# Binding the helical face of a DUF6074 family protein

The binder covers a mostly helical surface of its target, a DUF6074 family protein from Methylobacteriaceae. Small and nonpolar side chains line this surface, with arginines and glutamates around them. The binder is an 84-residue, four-helix minibinder. All structures and binding changes described here are a computer model's predictions, not measurements.

Target sequence: MAAILAFPLARRRGLIRKQGARLAEMPPREAEKHLAYLLRQQGEAMGRRGLDPAEIERQVAALETAVRCEIVRNLASYGGAA

Starting binder: MTEEDRRRVDELAEELAEALRRGDEDRKYEVIERYAPLSEAERVYAVGLGVARDVQRRRPDPDRGERFLRAVRREAEEVERRER

The predicted pose of the binder on its target:
């Protein structure tokens, strides 16, 4: 299967950081809508690359978690910068 | 969630906080990828908890810490509600 060949999160660092910063600036409900669009778009791209549905679900879950981590880091870092 | 799930979430949150403390971004992504077995709500909570721990350990601020954890819990509960 293509799970090992799927893009690891480290290769998607730019996307993750950009979206985390962007979504953190939105009201929560808008951020959730934009995140859902991002994840759907990425899942469809994975489907076009031949990943099976179980692999897509796993990769999308990991991507979602990484983006949410960046959102939370951006929200928390406003108070944490030296 | 069960006590075992809570311990798993806490362990992963701690691993994330440690990776953030060291600035080890590769380790951060490895930890996140291991979160896949958790539900979406649990992943949201574990991520928020890990980030909150890192931030609070760097610059302790009880009021900020409490507001942050409430926001993380609220987000996780909202995600869980949508999954039902």
């Amino acid at each position: 299967m293509a799970a090992i060949l799927a893009f690891p999160l480290a290769r998607r660092r730019g996307l993750i950081r950009k979206q985390g910063a962007r979504l953190a600036e939105m009201p929560p409900r808008e951020a959730e809508k934009h995140l859902a669009y991002l994840l759907r778009q990425q899942g469809e791209a994975m489907g076009r690359r031949g990943l099976d549905p179980a692999e897509i679900e796993r990769q999308v879950a990991a991507l979602e978690t990484a983006v949410r981590c960046e959102i939370v880091r951006n929200l928390a870092s406003y108070g944490g910068a030296a | 969630m069960t006590e075992e799930d809570r311990r798993r979430v806490d362990e992963l949150a701690e691993e994330l906080a440690e990776a953030l403390r060291r600035g080890d971004e590769d380790r951060k992504y490895e930890v996140i990828e291991r979160y896949a077995p958790l539900s979406e709500a649990e992943r949201v909570y574990a991520v928020g908890l890990g980030v909150a721990r890192d931030v609070q350990r760097r610059r302790p601020d009880p009021d900020r810490g409490e507001r942050f954890l409430r926001a993380v819990r609220r987000e996780a509960e909202e995600v869980e509600r949508r999954e039902r």

Each step alters the template, meaning the best binder so far, and is compared with it. Changes are always in the binder, and the target's residues are marked as such.

## The helical face and its adjoining loop

What happens when E33L, E40D and F68M are combined? Glu33 packs against target Leu9 and hydrogen-bonds to its backbone, Glu40 forms a salt bridge with target Arg68, and Phe68 rests on target Val72 and Ala76.

The variant ranks far worse. Leu33 lies against target Ala62 and cannot make the hydrogen bond, the shorter Asp40 loses the salt bridge, and Met68 keeps only target Ala76. These losses may add up, but no single change can be blamed.

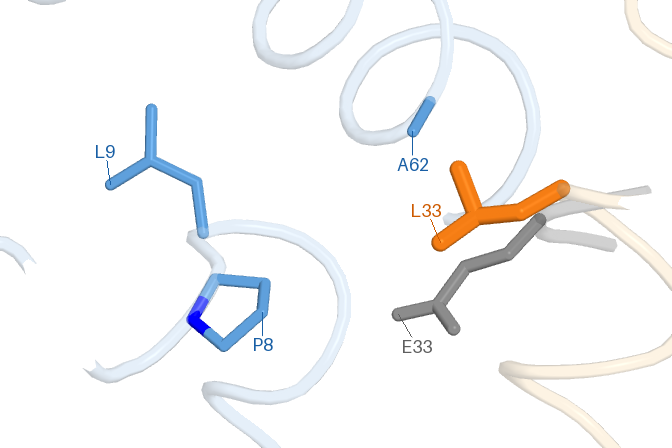
E33L near target Pro8, Leu9 and Ala62, with the old side chain gray, the new one orange and the target's residues blue. The close-ups each come from a single predicted structure, whose polar contacts are dashed; the text counts only contacts that most of the models share.

What does P37D do? Pro37, in the loop between helices 2 and 3, has no steady contact with the target.

The change is predicted to be beneficial and enters the template. Asp37 has no lasting contact either, but neighboring Ala36 now packs on target Ala62. Removing proline's rigid ring may let the loop settle closer.

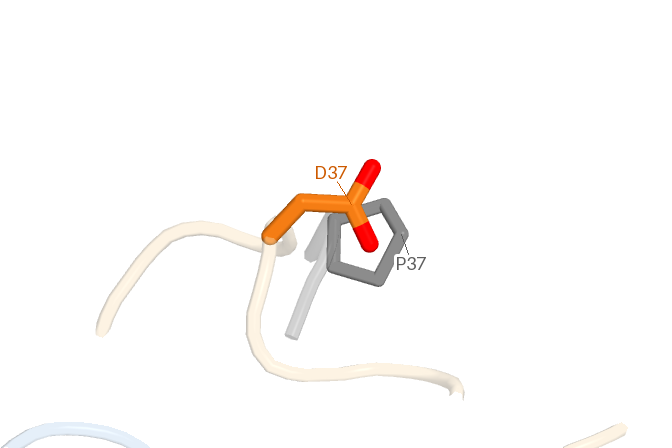
P37D, with no target residue near enough to draw.

How does L16R fare? Leu16, in helix 1, packs against target Cys69.

The calculation strongly disfavors it and finds no reliable binding arrangement. A long, charged side chain probably suits this nonpolar spot poorly.

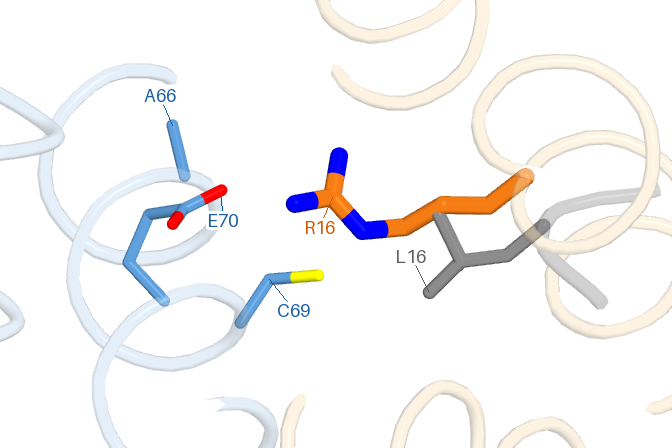
L16R superimposed on the template's pose, near target Ala66, Cys69 and Glu70.

What follows from E33D, V44L and E75R? Glu33 holds the backbone of target Leu9, and Val44 in helix 3 leans on target Arg68. Glu75, in helix 4, pairs with that arginine while lying near the like-charged target Glu32.

The combination ranks worse. Asp33 only grazes target Leu9 and Ala62, while Leu44 keeps the existing packing. Arg75 pairs with target Glu32 but faces the positive target Arg68, trading one repulsion for another. The lost backbone hydrogen bond is a plausible, untested cause.

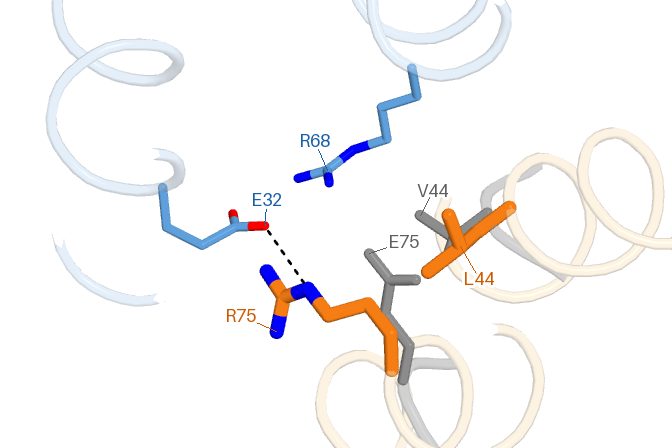
E75R and V44L beside target Glu32 and Arg68.

## Helix 2 and the surface beneath it

How does the complex respond to E25R, K28H and E75S? Each original residue makes a salt bridge: Glu25 with target Arg17, Lys28 with target Glu70, and Glu75 with target Arg68.

The set is predicted to be highly deleterious, leaving no dependable pose. Reversing the charge beside target Arg17 while removing the other charges probably spoils the electrostatic match.

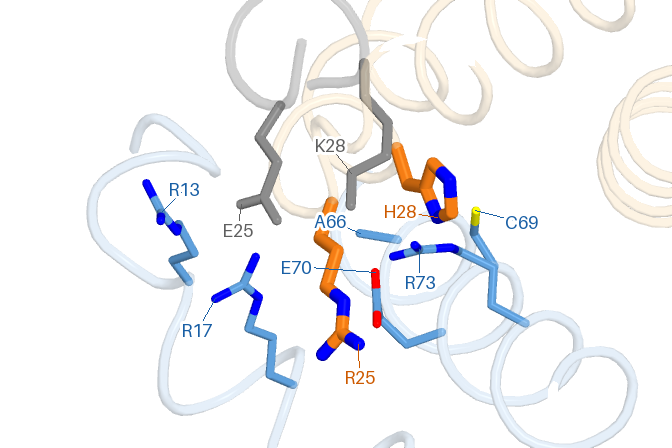
E25R and K28H superimposed on the template's pose, near target Arg13, Arg17, Glu70 and Arg73.

What is the effect of I32H? Ile32, in helix 2, nestles among target Leu9, Ala62, Thr65 and Ala66.

It ranks much worse. The binder adopts a different pose, with His32 against target Gly79. A polar ring seems a poor fit for the largely nonpolar patch that isoleucine fills.

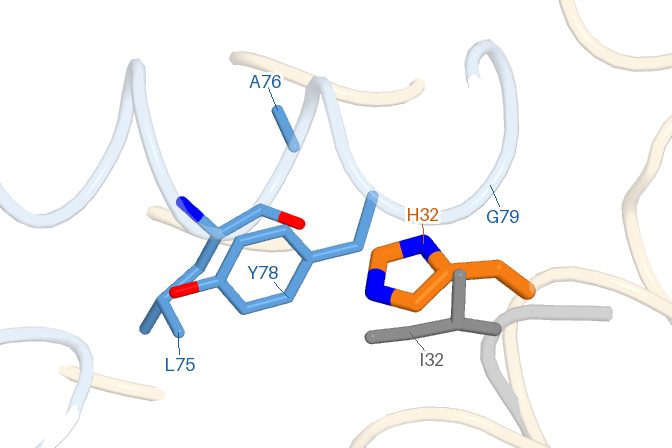
I32H near target Leu75, Ala76, Tyr78 and Gly79, with the template superimposed on the variant.

And what of I32Q, at the same position over target Leu9 and Ala66?

This change is predicted to destabilize the complex greatly. The binder again docks differently, and Gln32 hydrogen-bonds to the backbone of target Leu75. Since a flexible amide fares like the ring, the original site likely needs isoleucine's nonpolar character or branched shape.

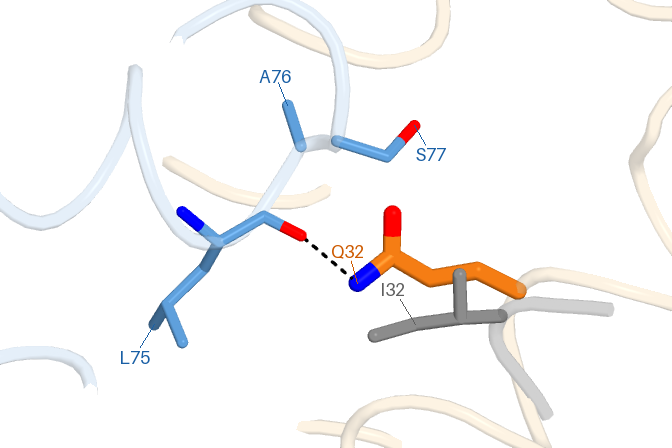
I32Q near target Leu75, Ala76 and Ser77, with the template superimposed on the variant.

Where do K28H, E33M and F68V lead? Lys28 pairs with target Glu70, Glu33 binds the backbone of target Leu9, and Phe68 covers target Val72 and Ala76.

They are heavily disfavored, and the calculation cannot place the binder with confidence. Histidine is mostly uncharged, methionine is a poor hydrogen-bond partner, and valine has less reach than phenylalanine. Any of these could contribute.

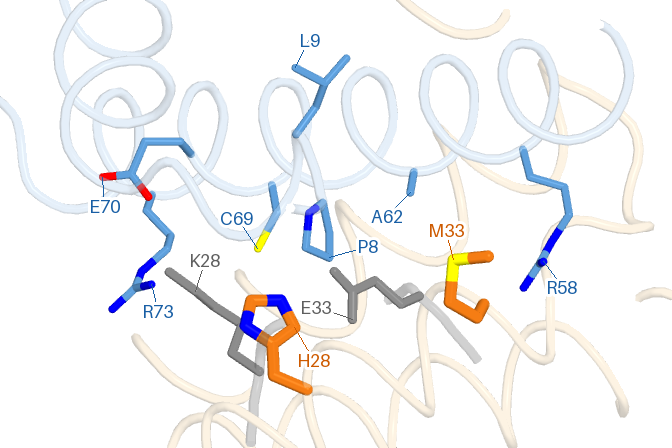
E33M and K28H near target Leu9, Ala62, Glu70 and Arg73.

What comes of K28N, A36E and E40M? Lys28 and Glu40 form salt bridges with target Glu70 and Arg68, respectively, and Ala36 sits on target Ala62.

The design ranks far worse and its pose shifts. Asn28 merely brushes target Arg73, Glu36 finds no stable partner, and Met40 packs on target Glu64 and Thr65. Binder Tyr29 also leaves target Leu9 and Ala10, suggesting that the disturbance spreads along helix 2.

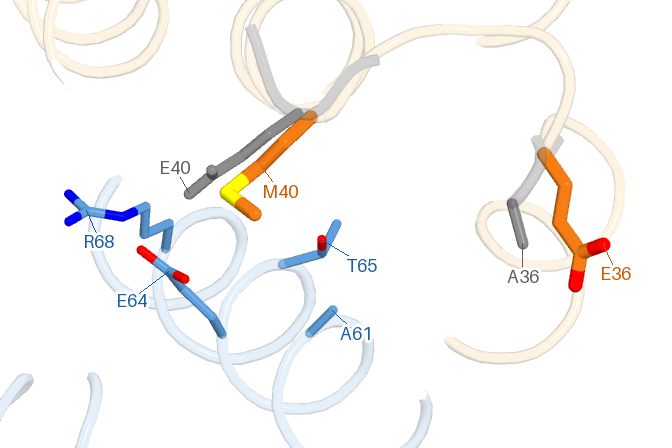
E40M and A36E near target Ala61, Glu64, Thr65 and Arg68, with the designs superimposed.

## Around the rim of the interface

What do E42K, A52F and R64K bring? Glu42 and Ala52 in helix 3, and Arg64 in helix 4, all lack steady contact with the target.

Together they are predicted to stabilize the complex, and they join Asp37 in the template. Lys42 and Phe52 stay clear of the target, while Lys64 lightly touches target Gly79, Gly80 and Ala82. Such faint contacts do not explain the gain, and no change can be credited alone.

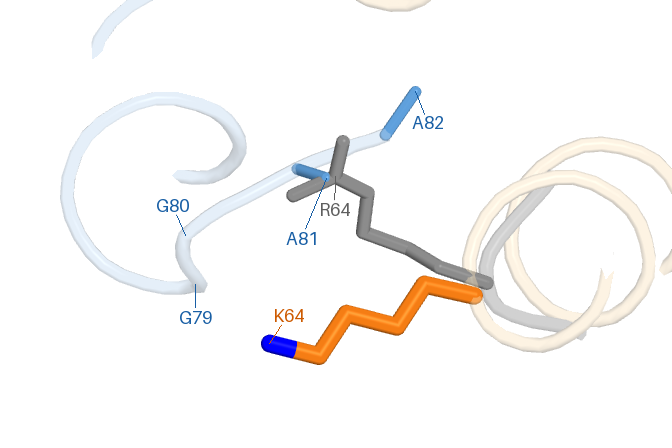
R64K beside target Gly79, Gly80, Ala81 and Ala82.

How does G65A compare? Gly65, in helix 4, makes no consistent target contact.

The change is predicted to be neutral, so the template keeps glycine. Alanine generally favors helices, but it adds no contact here.

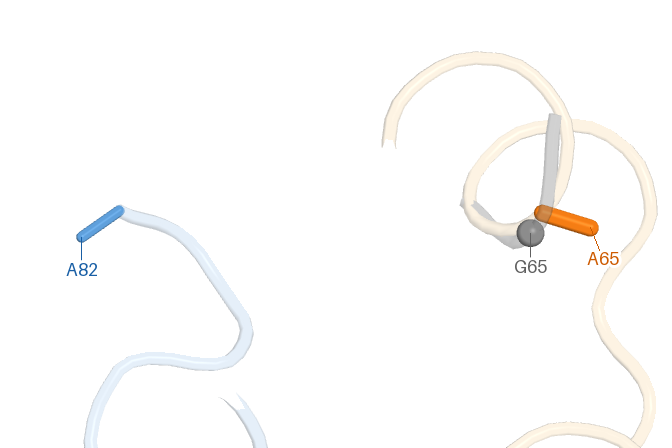
G65A near target Ala82.

What happens with L20V, E25M and Q56A? Leu20 packs on target Arg73, Glu25 now pairs with both target Arg17 and Arg73, and Gln56 has no regular partner.

The calculation disfavors the trio by a wide margin and settles on no trustworthy pose. A shorter side chain at 20 and a neutral one at 25 may together leave target Arg73 poorly accommodated.

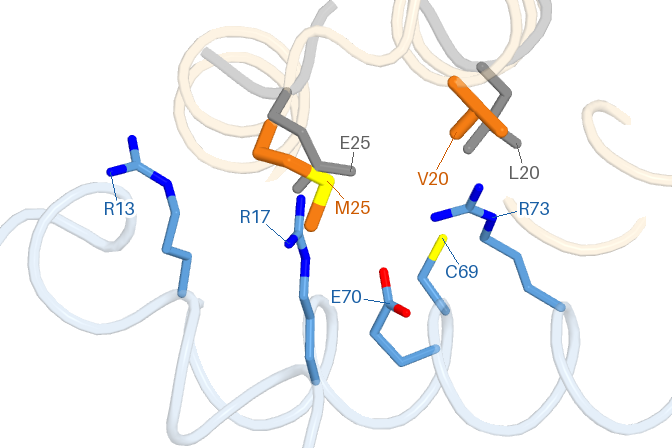
E25M and L20V superimposed on the template's pose, near target Arg17, Cys69, Glu70 and Arg73.

What does A36P do to the loop, where Ala36 touches target Ala62?

It is predicted to be strongly deleterious. The pose shifts, Pro36 has no steady contact, and binder Glu33 loses its hydrogen bond to target Leu9. Proline may force a backbone shape that misplaces the end of helix 2.

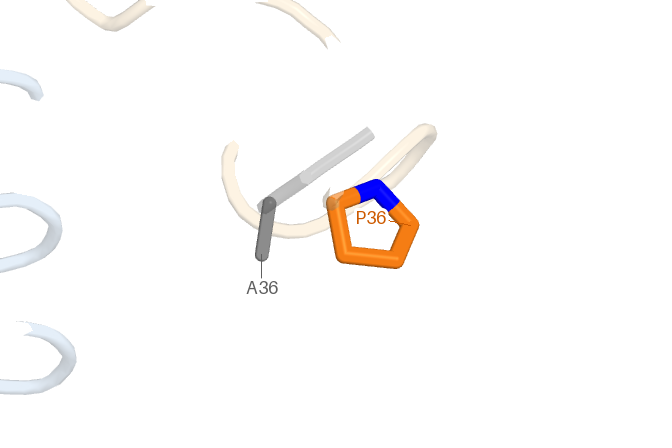
A36P with the designs superimposed and no target residue near enough to draw.

What is the result of E40A? Glu40 pairs with target Arg68 but also presses against the negative target Glu64.

The variant ranks about the same, and the template stands. Ala40 makes no lasting contact, so losing the attraction may be offset by losing the repulsion.

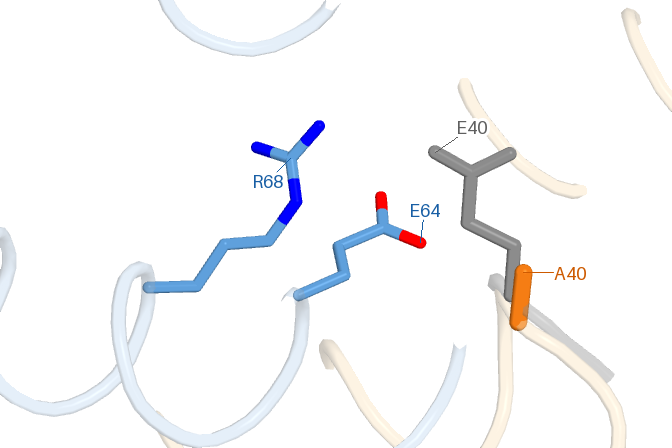
E40A beside target Glu64 and Arg68.

## Contacts near target Cys69, Glu64 and Leu9

How do L16N, F52Y and E75R fare together? Leu16 rests on target Cys69, Phe52 has no steady target contact, and Glu75 pairs with target Arg68.

They are predicted to be deleterious. In a shifted pose, Asn16 hydrogen-bonds to target Arg73, Tyr52 skims target Tyr78, and Arg75 only brushes target Val72 and nearby residues. Binder Leu20 and Tyr29 lose packing, which the new polar contact apparently cannot replace.

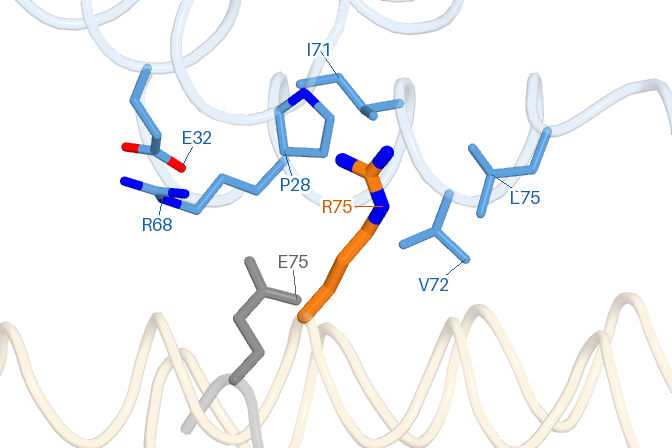
E75R near target Pro28, Glu32, Arg68, Ile71, Val72 and Leu75.

What about L20F, where leucine lies along target Arg73?

It ranks far worse. Phe20 touches both target Cys69 and Arg73, but the pose shifts, pulling binder Leu16 off target Cys69 and binder Ile32 off target Leu9. The ring probably crowds out packing that fits better.

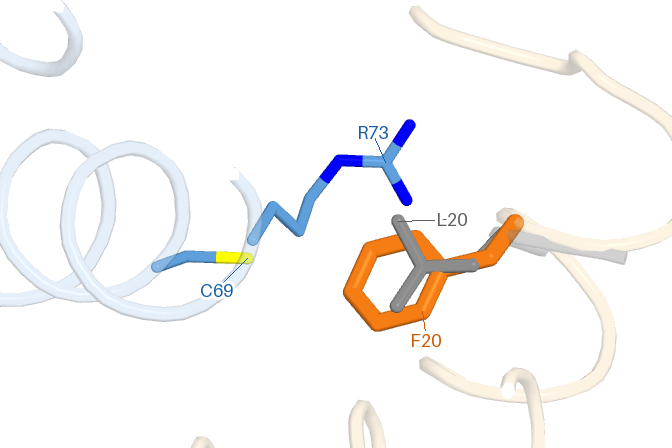
L20F beside target Cys69 and Arg73.

What follows Y29K, I32M and Q56L? Tyr29 spans target Leu9, Ala10, Arg13 and Ile16, Ile32 fills the adjoining patch, and Gln56 makes no steady contact.

Marked destabilization is predicted, with the binder in a different pose. Lys29 and Leu56 have no stable partners, and Met32 lands on target Ala76. Replacing both large packing residues of helix 2 likely unseats it, though their separate effects are unknown.

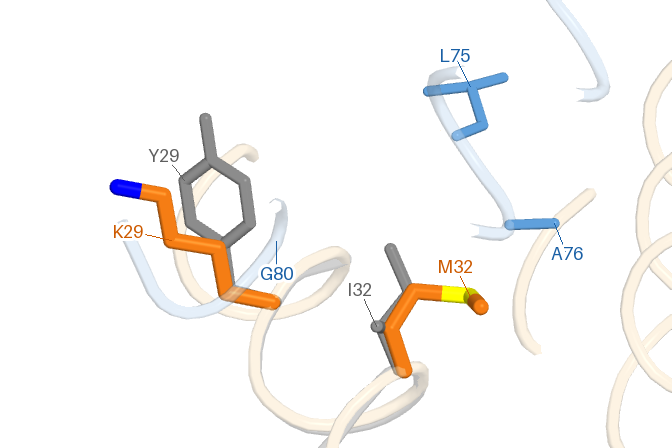
I32M and Y29K near target Leu75, Ala76 and Gly80, with the designs superimposed.

How does E40S perform, given Glu40's place between target Glu64 and Arg68?

It is predicted to be neutral and is not adopted. Ser40 gives up the salt bridge and hydrogen-bonds to target Glu64. As with alanine, the result suggests that this salt bridge offers little net benefit.

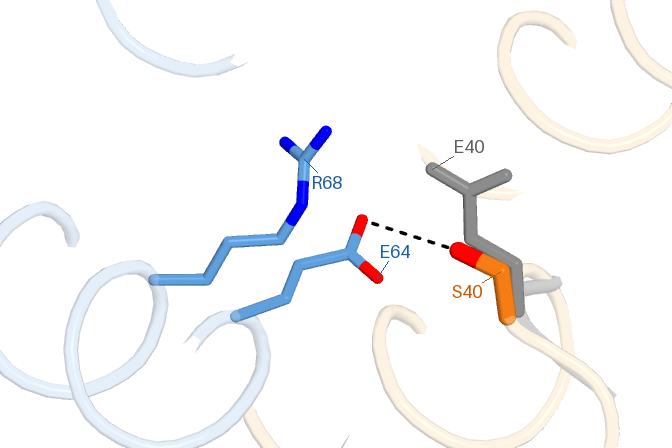
E40S beside target Glu64 and Arg68.

What do Y29V, A36V and K64E produce? Tyr29 covers the target surface from Leu9 to Ile16, Ala36 meets target Ala62, and Lys64 grazes the target's C-terminal tail.

The calculation strongly disfavors them. Val29 reaches only target Ala10 and Arg11, Val36 packs on target Ala61 and Ala62, and Glu64 has no steady contact. Binder Ile32 and Glu33 both release target Leu9, perhaps because valine cannot stand in for tyrosine's broad ring.

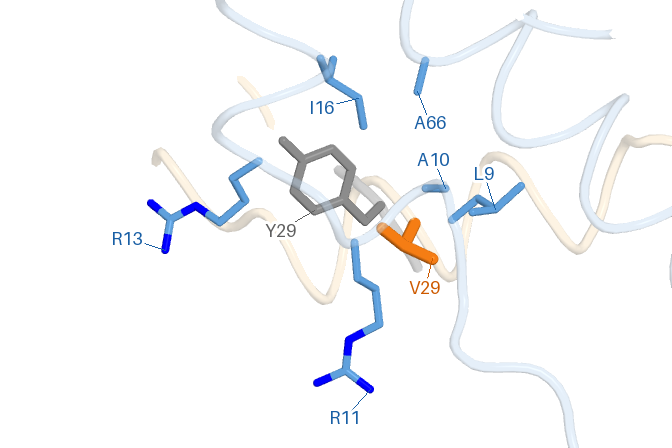
Y29V near target Leu9, Ala10, Arg11, Arg13, Ile16 and Ala66.

## What this target wants from a binder

The best design carries P37D, E42K, A52F and R64K. It ranks far better than the start, and its interface is predicted with confidence.

Final binder: MTEEDRRRVDELAEELAEALRRGDEDRKYEVIERYADLSEAKRVYAVGLGVFRDVQRRRPDPDKGERFLRAVRREAEEVERRER

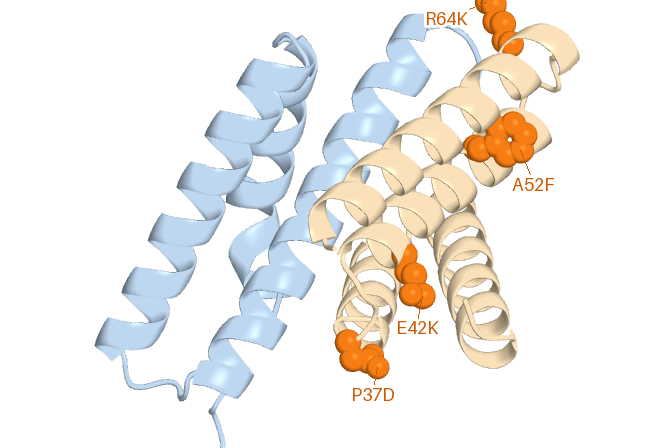
The final complex, with the target pale blue, the binder pale orange and the side chains that differ from the start as orange spheres.

The predictions favor a closely fitted nonpolar center: isoleucine at binder position 32 over target Leu9, Ala62, Thr65 and Ala66, and leucines at 16 and 20 against target Cys69 and Arg73. Binder Val44, Val47, Val51 and Phe68 extend the packing across target Arg68, Cys69, Val72 and Arg73, while binder Arg43 pairs with target Glu64.

Along helix 2, they favor an aromatic residue at 29, a glutamate at 33 that reaches the backbone of target Leu9, an acid at 25 facing target Arg17 and Arg73, and lysine at 28 facing target Glu70. These preferences are less certain because they come from combined changes.

The calculation disfavors polar residues at 32, arginine at 16, a bulky ring at 20 and proline at 36, and it prefers aspartate to proline at 37. Position 40 tolerates alanine or serine. The predicted gains come from positions with little or no target contact, so the favored approach is to preserve the central packing and vary its surroundings.